Q: The target is a bacterial peptidyl-prolyl cis-trans isomerase, and the binder is a nanobody. Both are numbered sequentially along the chains shown.
Target sequence: MEIGPNTIVTMDYTLRLDSGEVVDSSDGNDPLVFQFGQGQIIPGLERELTGLKVGDQKEVRVAPDEAYGSREPRAVHQIPLDRFPEDITPAVGLRLTVQGPQGEEVPFTIAGISDGRATLDFNHPLAGENLTFSVTVQDVRPALGGRIILPGEE
Starting nanobody: QVQLQESGGGLVQAGGSLRLSCAASGSTSLINGMGWYRQAPGKEREFVAGILRDGSTAYADSVKGRFTISRDNAKNTVYLQMNSLKPEDTAVYYCAVVRLDRRLVTIEPVEATIYWGQGTQVTVSS

This is the structural model for those sequences.
């Protein structure tokens, strides 16, 4: 069976940056499971998986505009530290959410702490990066009943 | 889960130097940031220095020009070089590492977990 619409895909992967740094991977005990065509993974990666079968291996390169986008300098702001809830210890690299104008949750990274203020970066942590995936297809099945049940989780 | 090993603390005279290190082991892919924090007796824990995955650094005003944070990506280790030490720098120094969830390949919002070291004592005598 080939990867395509109405398939459930199980795969192992390694994600690395142009620096050579491996920033994410599955291991042999915890592969990624997703339903093709549901927007669950990066579009540029999903496109390149089309037609692959169990046992296939592929190296996939994804540019920022098909992944997490370019970095937006205007998406970096500073706020006073006293705006953080008391039960949160601000830390460089920590990701939190703030409520947007429409009530939506908007994630950010704490990029700096100085002078009683925190620097908030609203870019995705991998914004601006070229991504290189090494993929091994472990299983491809029909999407019977229409959904993936991910372990409760994460 | 991430395990942290801190080292390099100790007793030093004012004007001296120490180098702290913190090695992260276990599930060390997806580290978004690493940093150093300190807590002096009777005070709250405060930020000292931090470094993001892209290498950018941040420092508390009280240590700028005296302390330098650096990272060895191959070893998942963060260092704090502390020069021109003052008695006011006396504290327990904590390493912290922030790890992203293993969902970078997905389009779901990325969450993070902070891991703290057990702390290492730095004592600066007059």
């Amino acid at each position: 069976m080939e990867i395509g619409p109405n398939t459930i895909v199980t795969m192992d992967y390694t994600l690395r940056l142009d620096s050579g740094e491996v920033v994410d991977s599955s291991d042999g005990n915890d592969p990624l499971v997703f339903q093709f065509g549901q927007g669950q993974i990066i579009p540029g990666l999903e496109r390149e998986l089309t037609g692959l079968k169990v046992g296939d291996q592929k190296e996939v390169r994804v540019a920022p505009d098909e992944a997490y986008g370019s970095r937006e300098p205007r998406a970096v702001h500073q706020i006073p530290l006293d705006r953080f809830p008391e039960d949160i210890t601000p830390a460089v690299g920590l990701r939190l959410t703030v409520q947007g104008p429409q009530g939506e949750e908007v994630p950010f990274t704490i990029a700096g702490i100085s002078d009683g203020r925190a620097t908030l970066d609203f870019n995705h942590p991998l914004a601006g990066e070229n991504l290189t995936f090494s993929v091994t297809v472990q299983d491809v099945r029909p999407a019977l009943g229409g959904r993936i049940i991910l372990p409760g989780e994460e | 889960q991430v395990q942290l090993q801190e080292s390099g603390g100790g007793l030093v005279q004012a004007g001296g130097s120490l180098r702290l290190s913190c090695a992260a082991s276990g599930s060390t892919s997806l580290i978004n940031g690493m940093g150093w924090y300190r807590q002096a007796p009777g005070k709250e824990r405060e930020f000292v220095a931090g470094i993001l995955r892209d290498g950018s650094t941040a420092y508390a005003d009280s240590v700028k020009g005296r302390f330098t944070i650096s990272r060895d990506n191959a070893k998942n280790t963060v260092y704090l070089q502390m020069n021109s030490l003052k008695p006011e720098d006396t504290a327990v120094y904590y390493c912290a590492v922030v790890r992203l969830d293993r969902r970078l390949v997905t389009i779901e919002p990325v969450e993070a977990t902070i891991y703290w070291g057990q702390g290492t004592q730095v004592t600066v005598s007059s």
Everything said here about structure or binding is computed by models, and no experiment has yet checked any of it. The first step makes two mutations together, L52A/L100P. Leu52, in CDR2, lies against the target's Val92 and Ala111, while Leu100, in CDR3, lies against the target's Arg95 and Pro125. What happens?

A: Predicted binding is far weaker, so the starting design remains the parent sequence. The model no longer settles on a dependable placement for the nanobody, which leaves no new contacts to read. A likely reason is lost greasy surface, since alanine and proline are both smaller than leucine. The two mutations come together, so the damage can't be assigned to either.

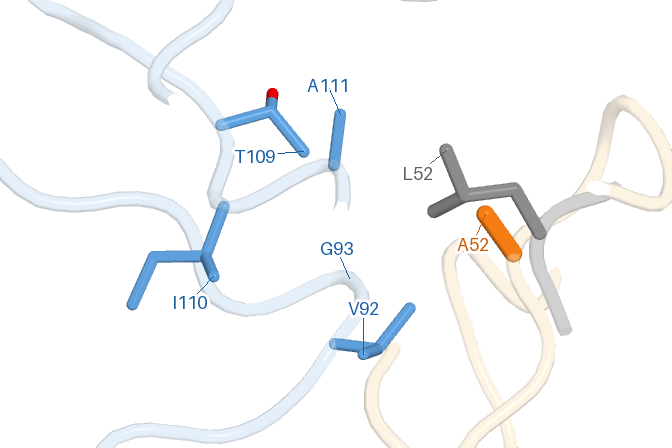
L52A in close-up, with the old side chain gray, the new one orange, and the target's Val92, Gly93, Thr109, Ile110 and Ala111 blue. Only one of the repeated predictions is pictured each time, with dashes for its possible hydrogen bonds; the text goes by what most predictions agree on, which may be fewer bonds.

Q: The next step pairs D101N/I107K, both in CDR3. Asp101 has no lasting contact with the target. Ile107 pairs backbone to backbone with the target's Gln40 and rests on Gln40, Ile41 and Ile42. What does the pair do?

A: The modelled interface improves, and both mutations enter the parent sequence. Lys107 keeps the backbone pairing with Gln40 and still lies along Ile41 and Ile42, while Asn101 touches nothing, as Asp101 did before it. Elsewhere, the binder's Ile114 now meets the target's Ala91. These contacts don't clearly explain the gain, and the pair doesn't show which mutation matters.

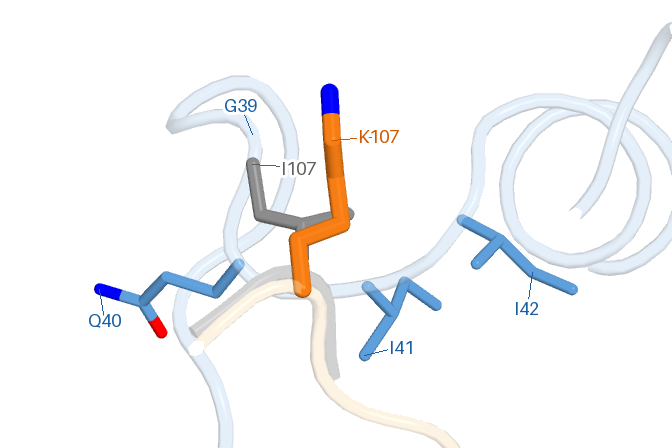
I107K in close-up, with the target's Gly39, Gln40, Ile41 and Ile42.

Q: Now a single CDR3 mutation, A112S. Ala112 sits near the target's Leu94 and Arg95 but makes only slight contact with them. What does the added hydroxyl do?

A: Predicted affinity rises, and Ser112 joins the parent sequence. Its side chain hydrogen-bonds to the backbone of the target's Arg95 and also rests against that residue. The likely reason is this new polar contact, which alanine's methyl group cannot make.

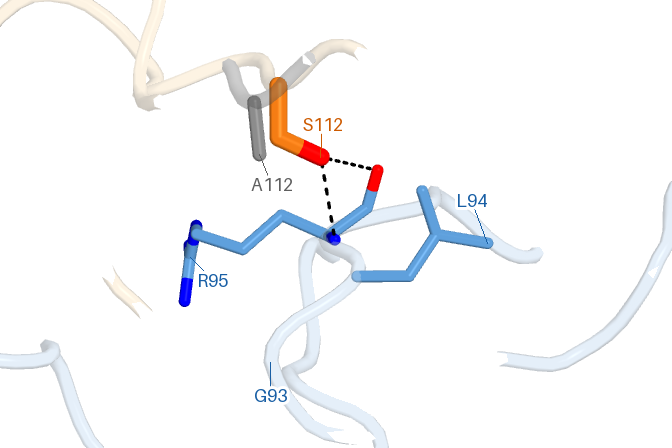
A112S in close-up, with the target's Gly93, Leu94 and Arg95.

Q: Next door, E111K reverses a charge. Glu111 has no lasting contact with the target. Does the reversal matter?

A: Hardly: predicted binding is about level with the parent sequence, which stays unchanged. Lys111 finds no steady partner either. A few contacts appear elsewhere, such as the binder's Leu100 against the target's Pro125, but they bring no clear benefit. The simplest inference is that this side chain sits too far from the target for its charge to count for much.

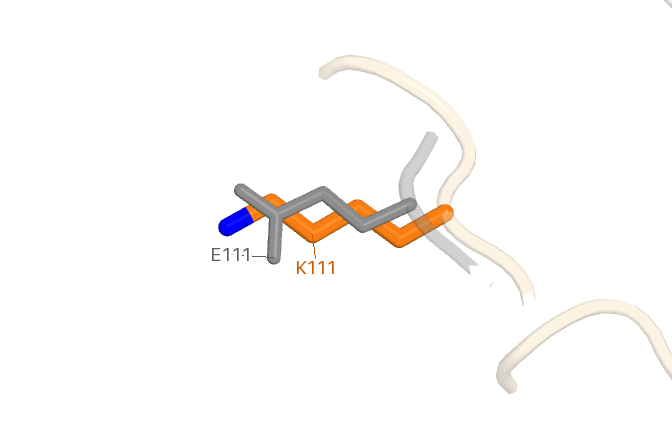
E111K in close-up, with no target residue near enough to be drawn.

Q: The following step combines N32I/V105F. Asn32, in CDR1, uses its side chain to hydrogen-bond to the backbone of the target's Gly93, and it also packs there. Val105, in CDR3, fits among the target's Tyr13, Leu32 and Phe133, and its backbone hydrogen-bonds to Asp24. How does the pair fare?

A: It is expected to reduce affinity, and neither mutation is kept. Ile32 still lies on Gly93 and reaches Arg95, but it has no polar side chain to replace the lost hydrogen bond, which may be part of the cost. Phe105 keeps Val105's three packing partners, adds Ile41, and pairs its backbone with Ile42. On contacts alone Phe105 looks acceptable, yet the pair can't show whether it is.

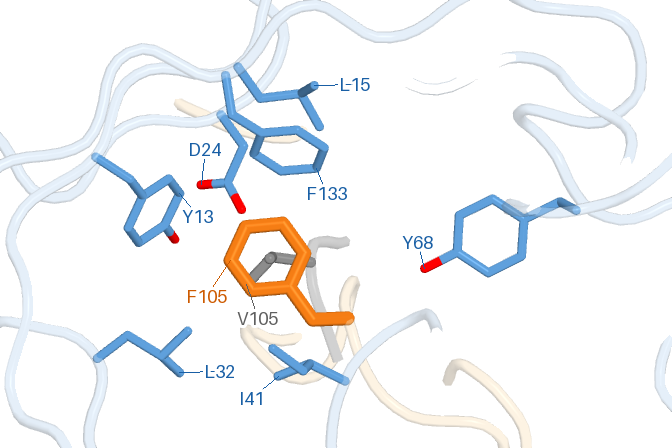
V105F in close-up, with the target's Tyr13, Leu15, Asp24, Leu32, Ile41, Tyr68 and Phe133.

Q: Then comes R103G, again in CDR3. Arg103 lies against the target's Tyr13 and Leu32, and its side chain hydrogen-bonds to the backbone of Asp30. What follows when that side chain is removed?

A: Predicted affinity holds roughly steady, and the parent sequence keeps Arg103. Gly103 makes only slight contact with Tyr13 and Asp24, and the neighboring Leu104 loses its packing on Asp24. So much contact disappears for so little effect that Arg103 probably contributes modestly, though the contacts don't say why.

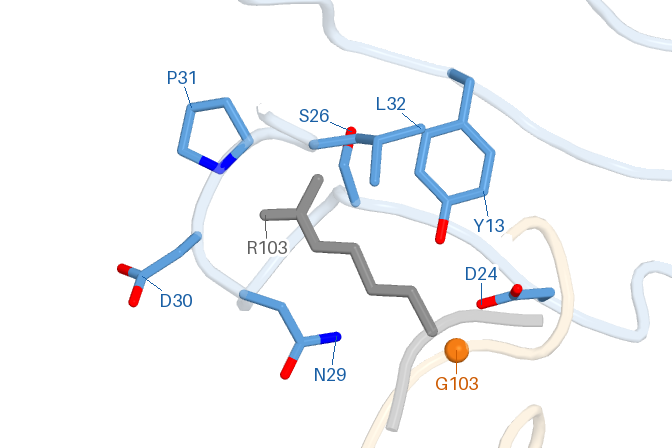
R103G in close-up, with the target's Tyr13, Asp24, Ser26, Asn29, Asp30, Pro31 and Leu32.

Q: At the start of CDR3, V98I adds one carbon to a side chain that lies on the target's Gly93 and Leu94. Is there use for it?

A: Not noticeably; the modelled interface is about as good as before, and Val98 stays. Ile98 keeps both partners and adds Ala91, but the binder's Asn32 loses its packing on Gly93 and Val110 its packing on Arg95. The small gain in greasy contact may simply be offset by those losses.

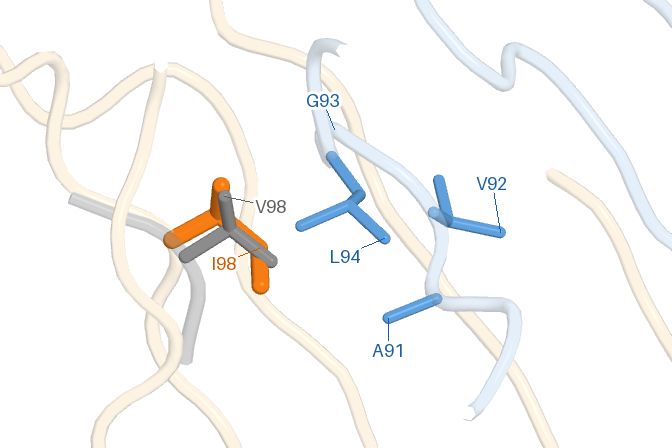
V98I in close-up, with the target's Ala91, Val92, Gly93 and Leu94.

Q: Another pair follows, R53D/L104I. Arg53, in CDR2, packs on the target's Glu21 and Val23. Leu104, in CDR3, packs on Val23, Asp24 and Leu126, while its backbone hydrogen-bonds to Asp24 and Tyr68. What does the model make of the two together?

A: Predicted binding is far weaker, and the parent sequence is unchanged. No trustworthy placement emerges, so there are no new contacts to compare. Charge offers a likely reason: Asp53 would put a negative group near the target's negative Glu21, where arginine is complementary. L104I is a much milder change, but its share remains unknown.

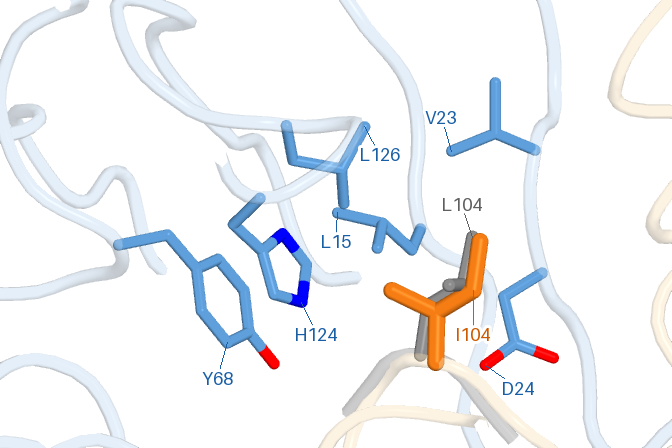
L104I in close-up, with the target's Leu15, Val23, Asp24, Tyr68, His124 and Leu126.

Q: Position 98 comes up again with V98Y, which puts an aromatic ring where Val98 meets the target's Gly93 and Leu94. How is that received?

A: The modelled interface deteriorates badly, and Val98 stays. The model can't place the nanobody with any confidence. Since isoleucine is tolerated here, greasiness is not the problem; the likelier one is size, with tyrosine too large for the space.

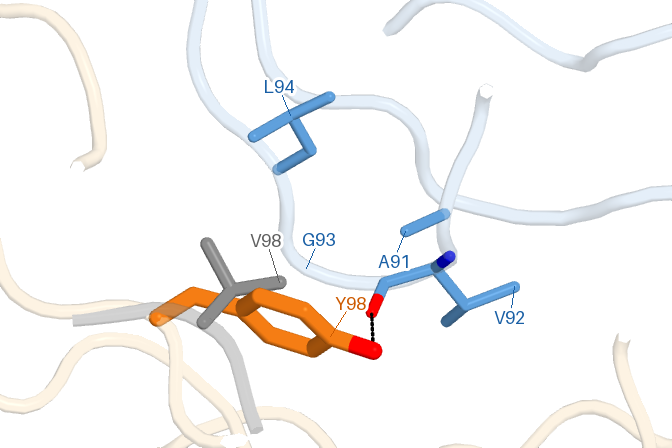
V98Y in close-up, with the target's Ala91, Val92, Gly93 and Leu94.

Q: Over in CDR1, S29L replaces a small polar residue that has no steady contact with the target. What does leucine do there?

A: Predicted binding is stronger, and Leu29 enters the parent sequence. It now packs on the target's Val22 and Ser25. The probable gain is greasy contact, above all with Val22, from a position that was contributing nothing direct.

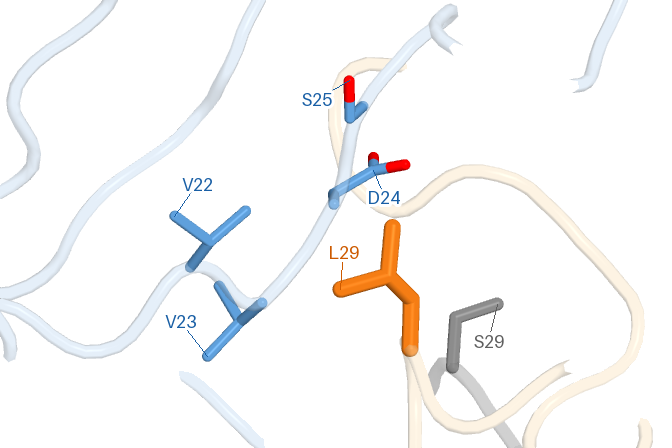
S29L in close-up, with the target's Val22, Val23, Asp24 and Ser25.

Q: The neighboring residue changes next, in L30K. Leu30 packs on the target's Asp24. What does a positive charge do at this spot?

A: It is expected to enhance affinity, and Lys30 is carried forward. The new residue still packs on Asp24, and its backbone pairs with that of Val23. Lysine's positive charge beside a negative aspartate is the likely advantage, although the model reports no salt bridge between them.

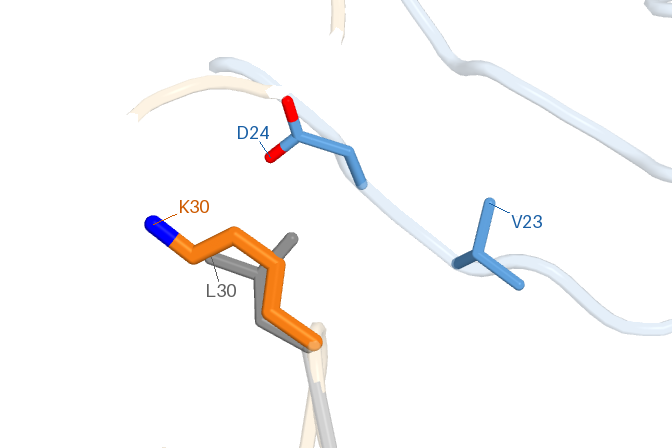
L30K in close-up, with the target's Val23 and Asp24.

Q: S112V returns to the serine gained earlier, whose side chain hydrogen-bonds to the backbone of the target's Arg95 and rests on that residue. Can valine stand in?

A: No; predicted affinity falls steeply, and Ser112 remains. Val112 packs on Leu94 and Arg95 but makes no hydrogen bond. The binder's Arg53 also loses its salt bridge with the target's Glu21. Added greasy contact evidently doesn't repay the lost polar one, though so large a drop may have other causes too.

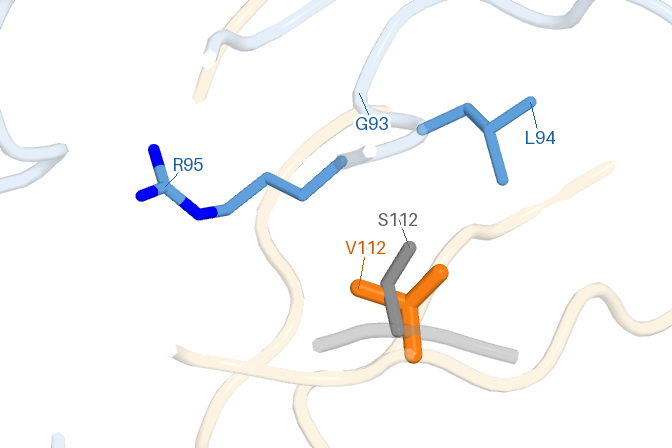
S112V in close-up, with the target's Gly93, Leu94 and Arg95.

Q: With L100D, a greasy CDR3 residue that packs on the target's Arg95 becomes an acid. Does the opposite charge help?

A: Predicted binding is weaker, so Leu100 stays. Asp100 does form a salt bridge with Arg95, but three contacts vanish elsewhere: the binder's Asn32 with Pro125, and both Arg53 and Leu104 with Leu126. The new charge pair probably fails to make up for the lost packing.

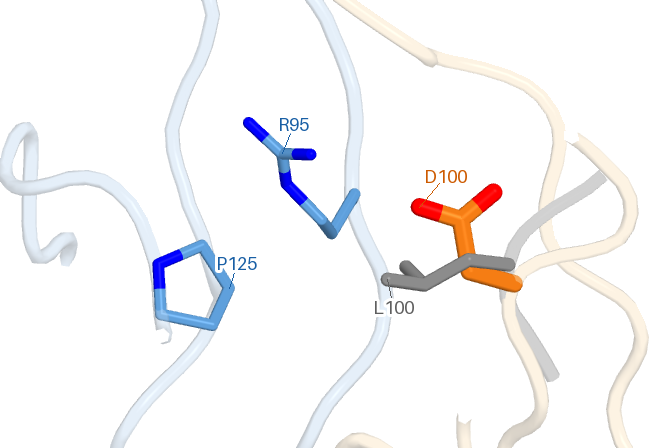
L100D in close-up, with the target's Arg95 and Pro125.

Q: I114L only rearranges a greasy side chain near the end of CDR3, where Ile114 packs on the target's Ala91 and Leu94. Does the shape matter?

A: Very little: predicted affinity is essentially unchanged, and Ile114 is retained. Leu114 keeps Ala91 but gives up Leu94. Since both side chains are similar in size and greasiness, a near tie is unsurprising.

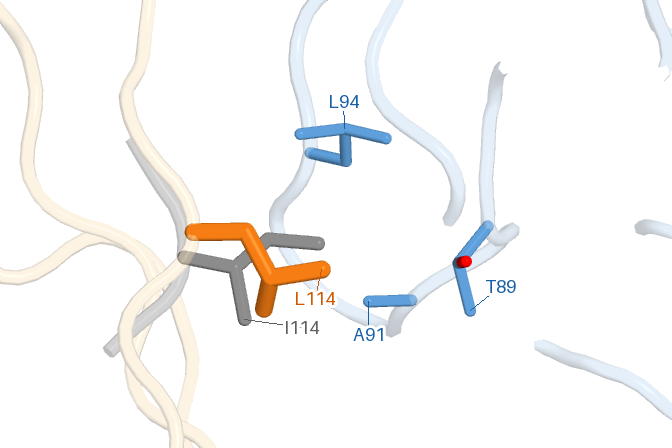
I114L in close-up, with the target's Thr89, Ala91 and Leu94.

Q: K30F/R103E changes two positively charged residues at once. Lys30 packs on the target's Asp24 and pairs backbones with Val23. Arg103 packs on Tyr13 and Leu32, and its side chain hydrogen-bonds to the backbone of Asp30. What is the effect?

A: The modelled interface deteriorates, and both original residues stay. Phe30 finds greasy neighbors in Val23, Pro125 and Leu126, while Glu103 keeps only a hydrogen bond from its backbone to Asp24. A likely reason is charge, as the pair removes two positive groups and adds a negative one near the target's Asp24 and Asp30. The two effects can't be separated.

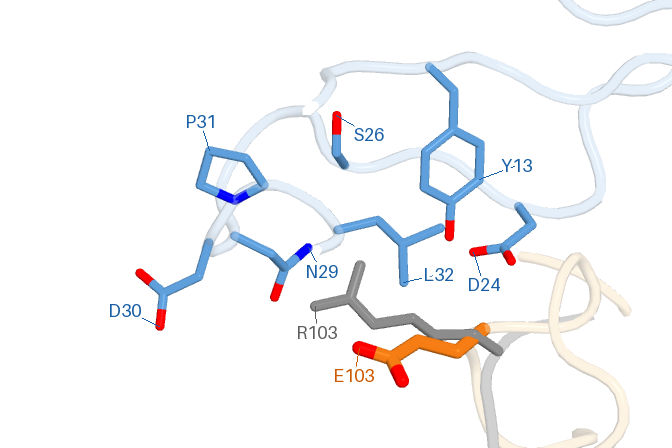
R103E in close-up, with the target's Tyr13, Asp24, Ser26, Asn29, Asp30, Pro31 and Leu32.

Q: G33E gives a side chain to a CDR1 glycine that only just meets the target's Val92 and Gly93. Is there room?

A: Apparently not. Predicted binding is far weaker, no reliable placement is found, and Gly33 stays. A long, charged side chain probably doesn't suit so close an approach.

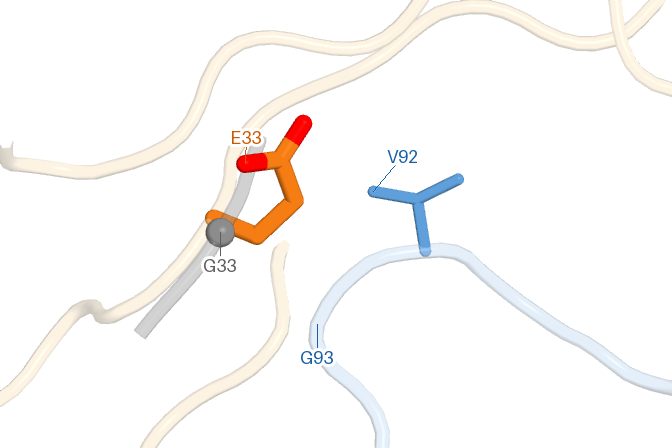
G33E in close-up, with the target's Val92 and Gly93.

Q: G50I does something similar in CDR2, where Gly50 lightly touches the target's Val92, but this time the new side chain is greasy. How does it do?

A: Predicted affinity drops sharply, and Gly50 is kept. Ile50 does pack on Val92, yet the binder's Asn32 loses both its hydrogen bond and its packing at Gly93, and Phe47 loses Ile113. The added bulk probably disturbs the contacts around it.

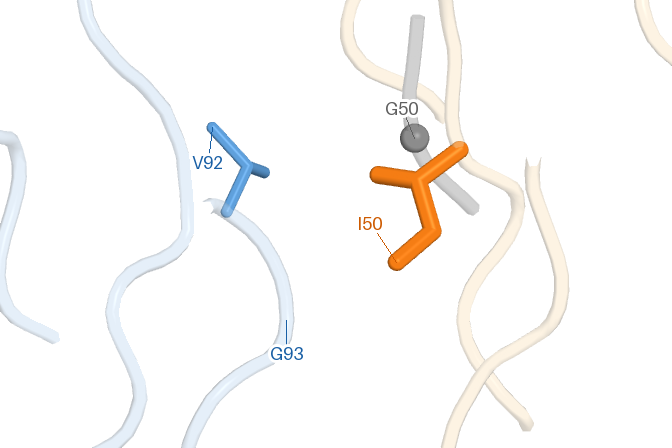
G50I in close-up, with the target's Val92 and Gly93.

Q: S112G strips away the side chain that hydrogen-bonds to the backbone of the target's Arg95. What is left without it?

A: About the same predicted binding, so the parent sequence keeps Ser112. Gly112 pairs with Arg95 backbone to backbone instead, and the binder's Glu111 gains contact with Thr97. One polar link to Arg95 probably substitutes for the other.

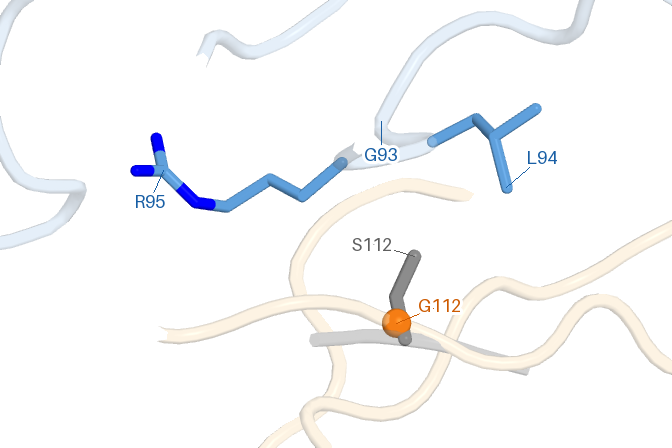
S112G in close-up, with the target's Gly93, Leu94 and Arg95.

Q: Which design stands at the end, and how does it compare with the start?

A: The best is the parent sequence carrying S29L, L30K, D101N, I107K and A112S. Its predicted binding is far stronger than the starting design's, and its modelled interface is confident.
Final nanobody: QVQLQESGGGLVQAGGSLRLSCAASGSTLKINGMGWYRQAPGKEREFVAGILRDGSTAYADSVKGRFTISRDNAKNTVYLQMNSLKPEDTAVYYCAVVRLNRRLVTKEPVESTIYWGQGTQVTVSS

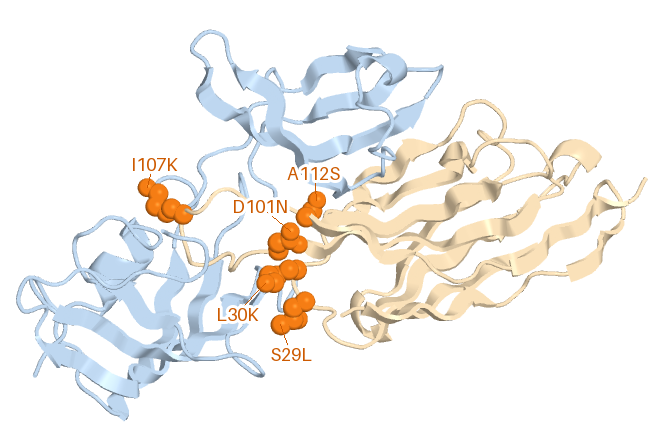
The whole final complex, with the target pale blue, the nanobody pale orange, and the side chains that differ from the start shown as orange spheres.

Q: What, then, does this target want from a binder?

A: The predictions favor a CDR1 that is greasy at 29, to meet the target's Val22, and positive at 30, beside Asp24. They favor a residue at 112 that can hydrogen-bond to Arg95's backbone: serine does so with its side chain and glycine with its backbone, while valine fails badly. Position 98 wants a modest greasy side chain, valine or isoleucine but not tyrosine. Glycine should stay at 33 and 50, where the two larger residues tried are costly. Leucine suits 100 better than aspartate, despite the salt bridge aspartate gains, and either isoleucine or leucine serves at 114.

Other lessons are less certain because mutations came in pairs. Asn32, Leu52, Arg53, Leu104 and Val105 all make contacts worth preserving, but no step tests any of them alone. The gain from D101N/I107K is likewise shared. Arg103 can become glycine at little predicted cost, while glutamate there has been tried only alongside K30F, with a worse result. Position 111 accepts either charge. Overall, the things to avoid are bulk near Val92 and Gly93, negative charge facing the target's own acids, and trading away a polar contact at Arg95 for a greasy one.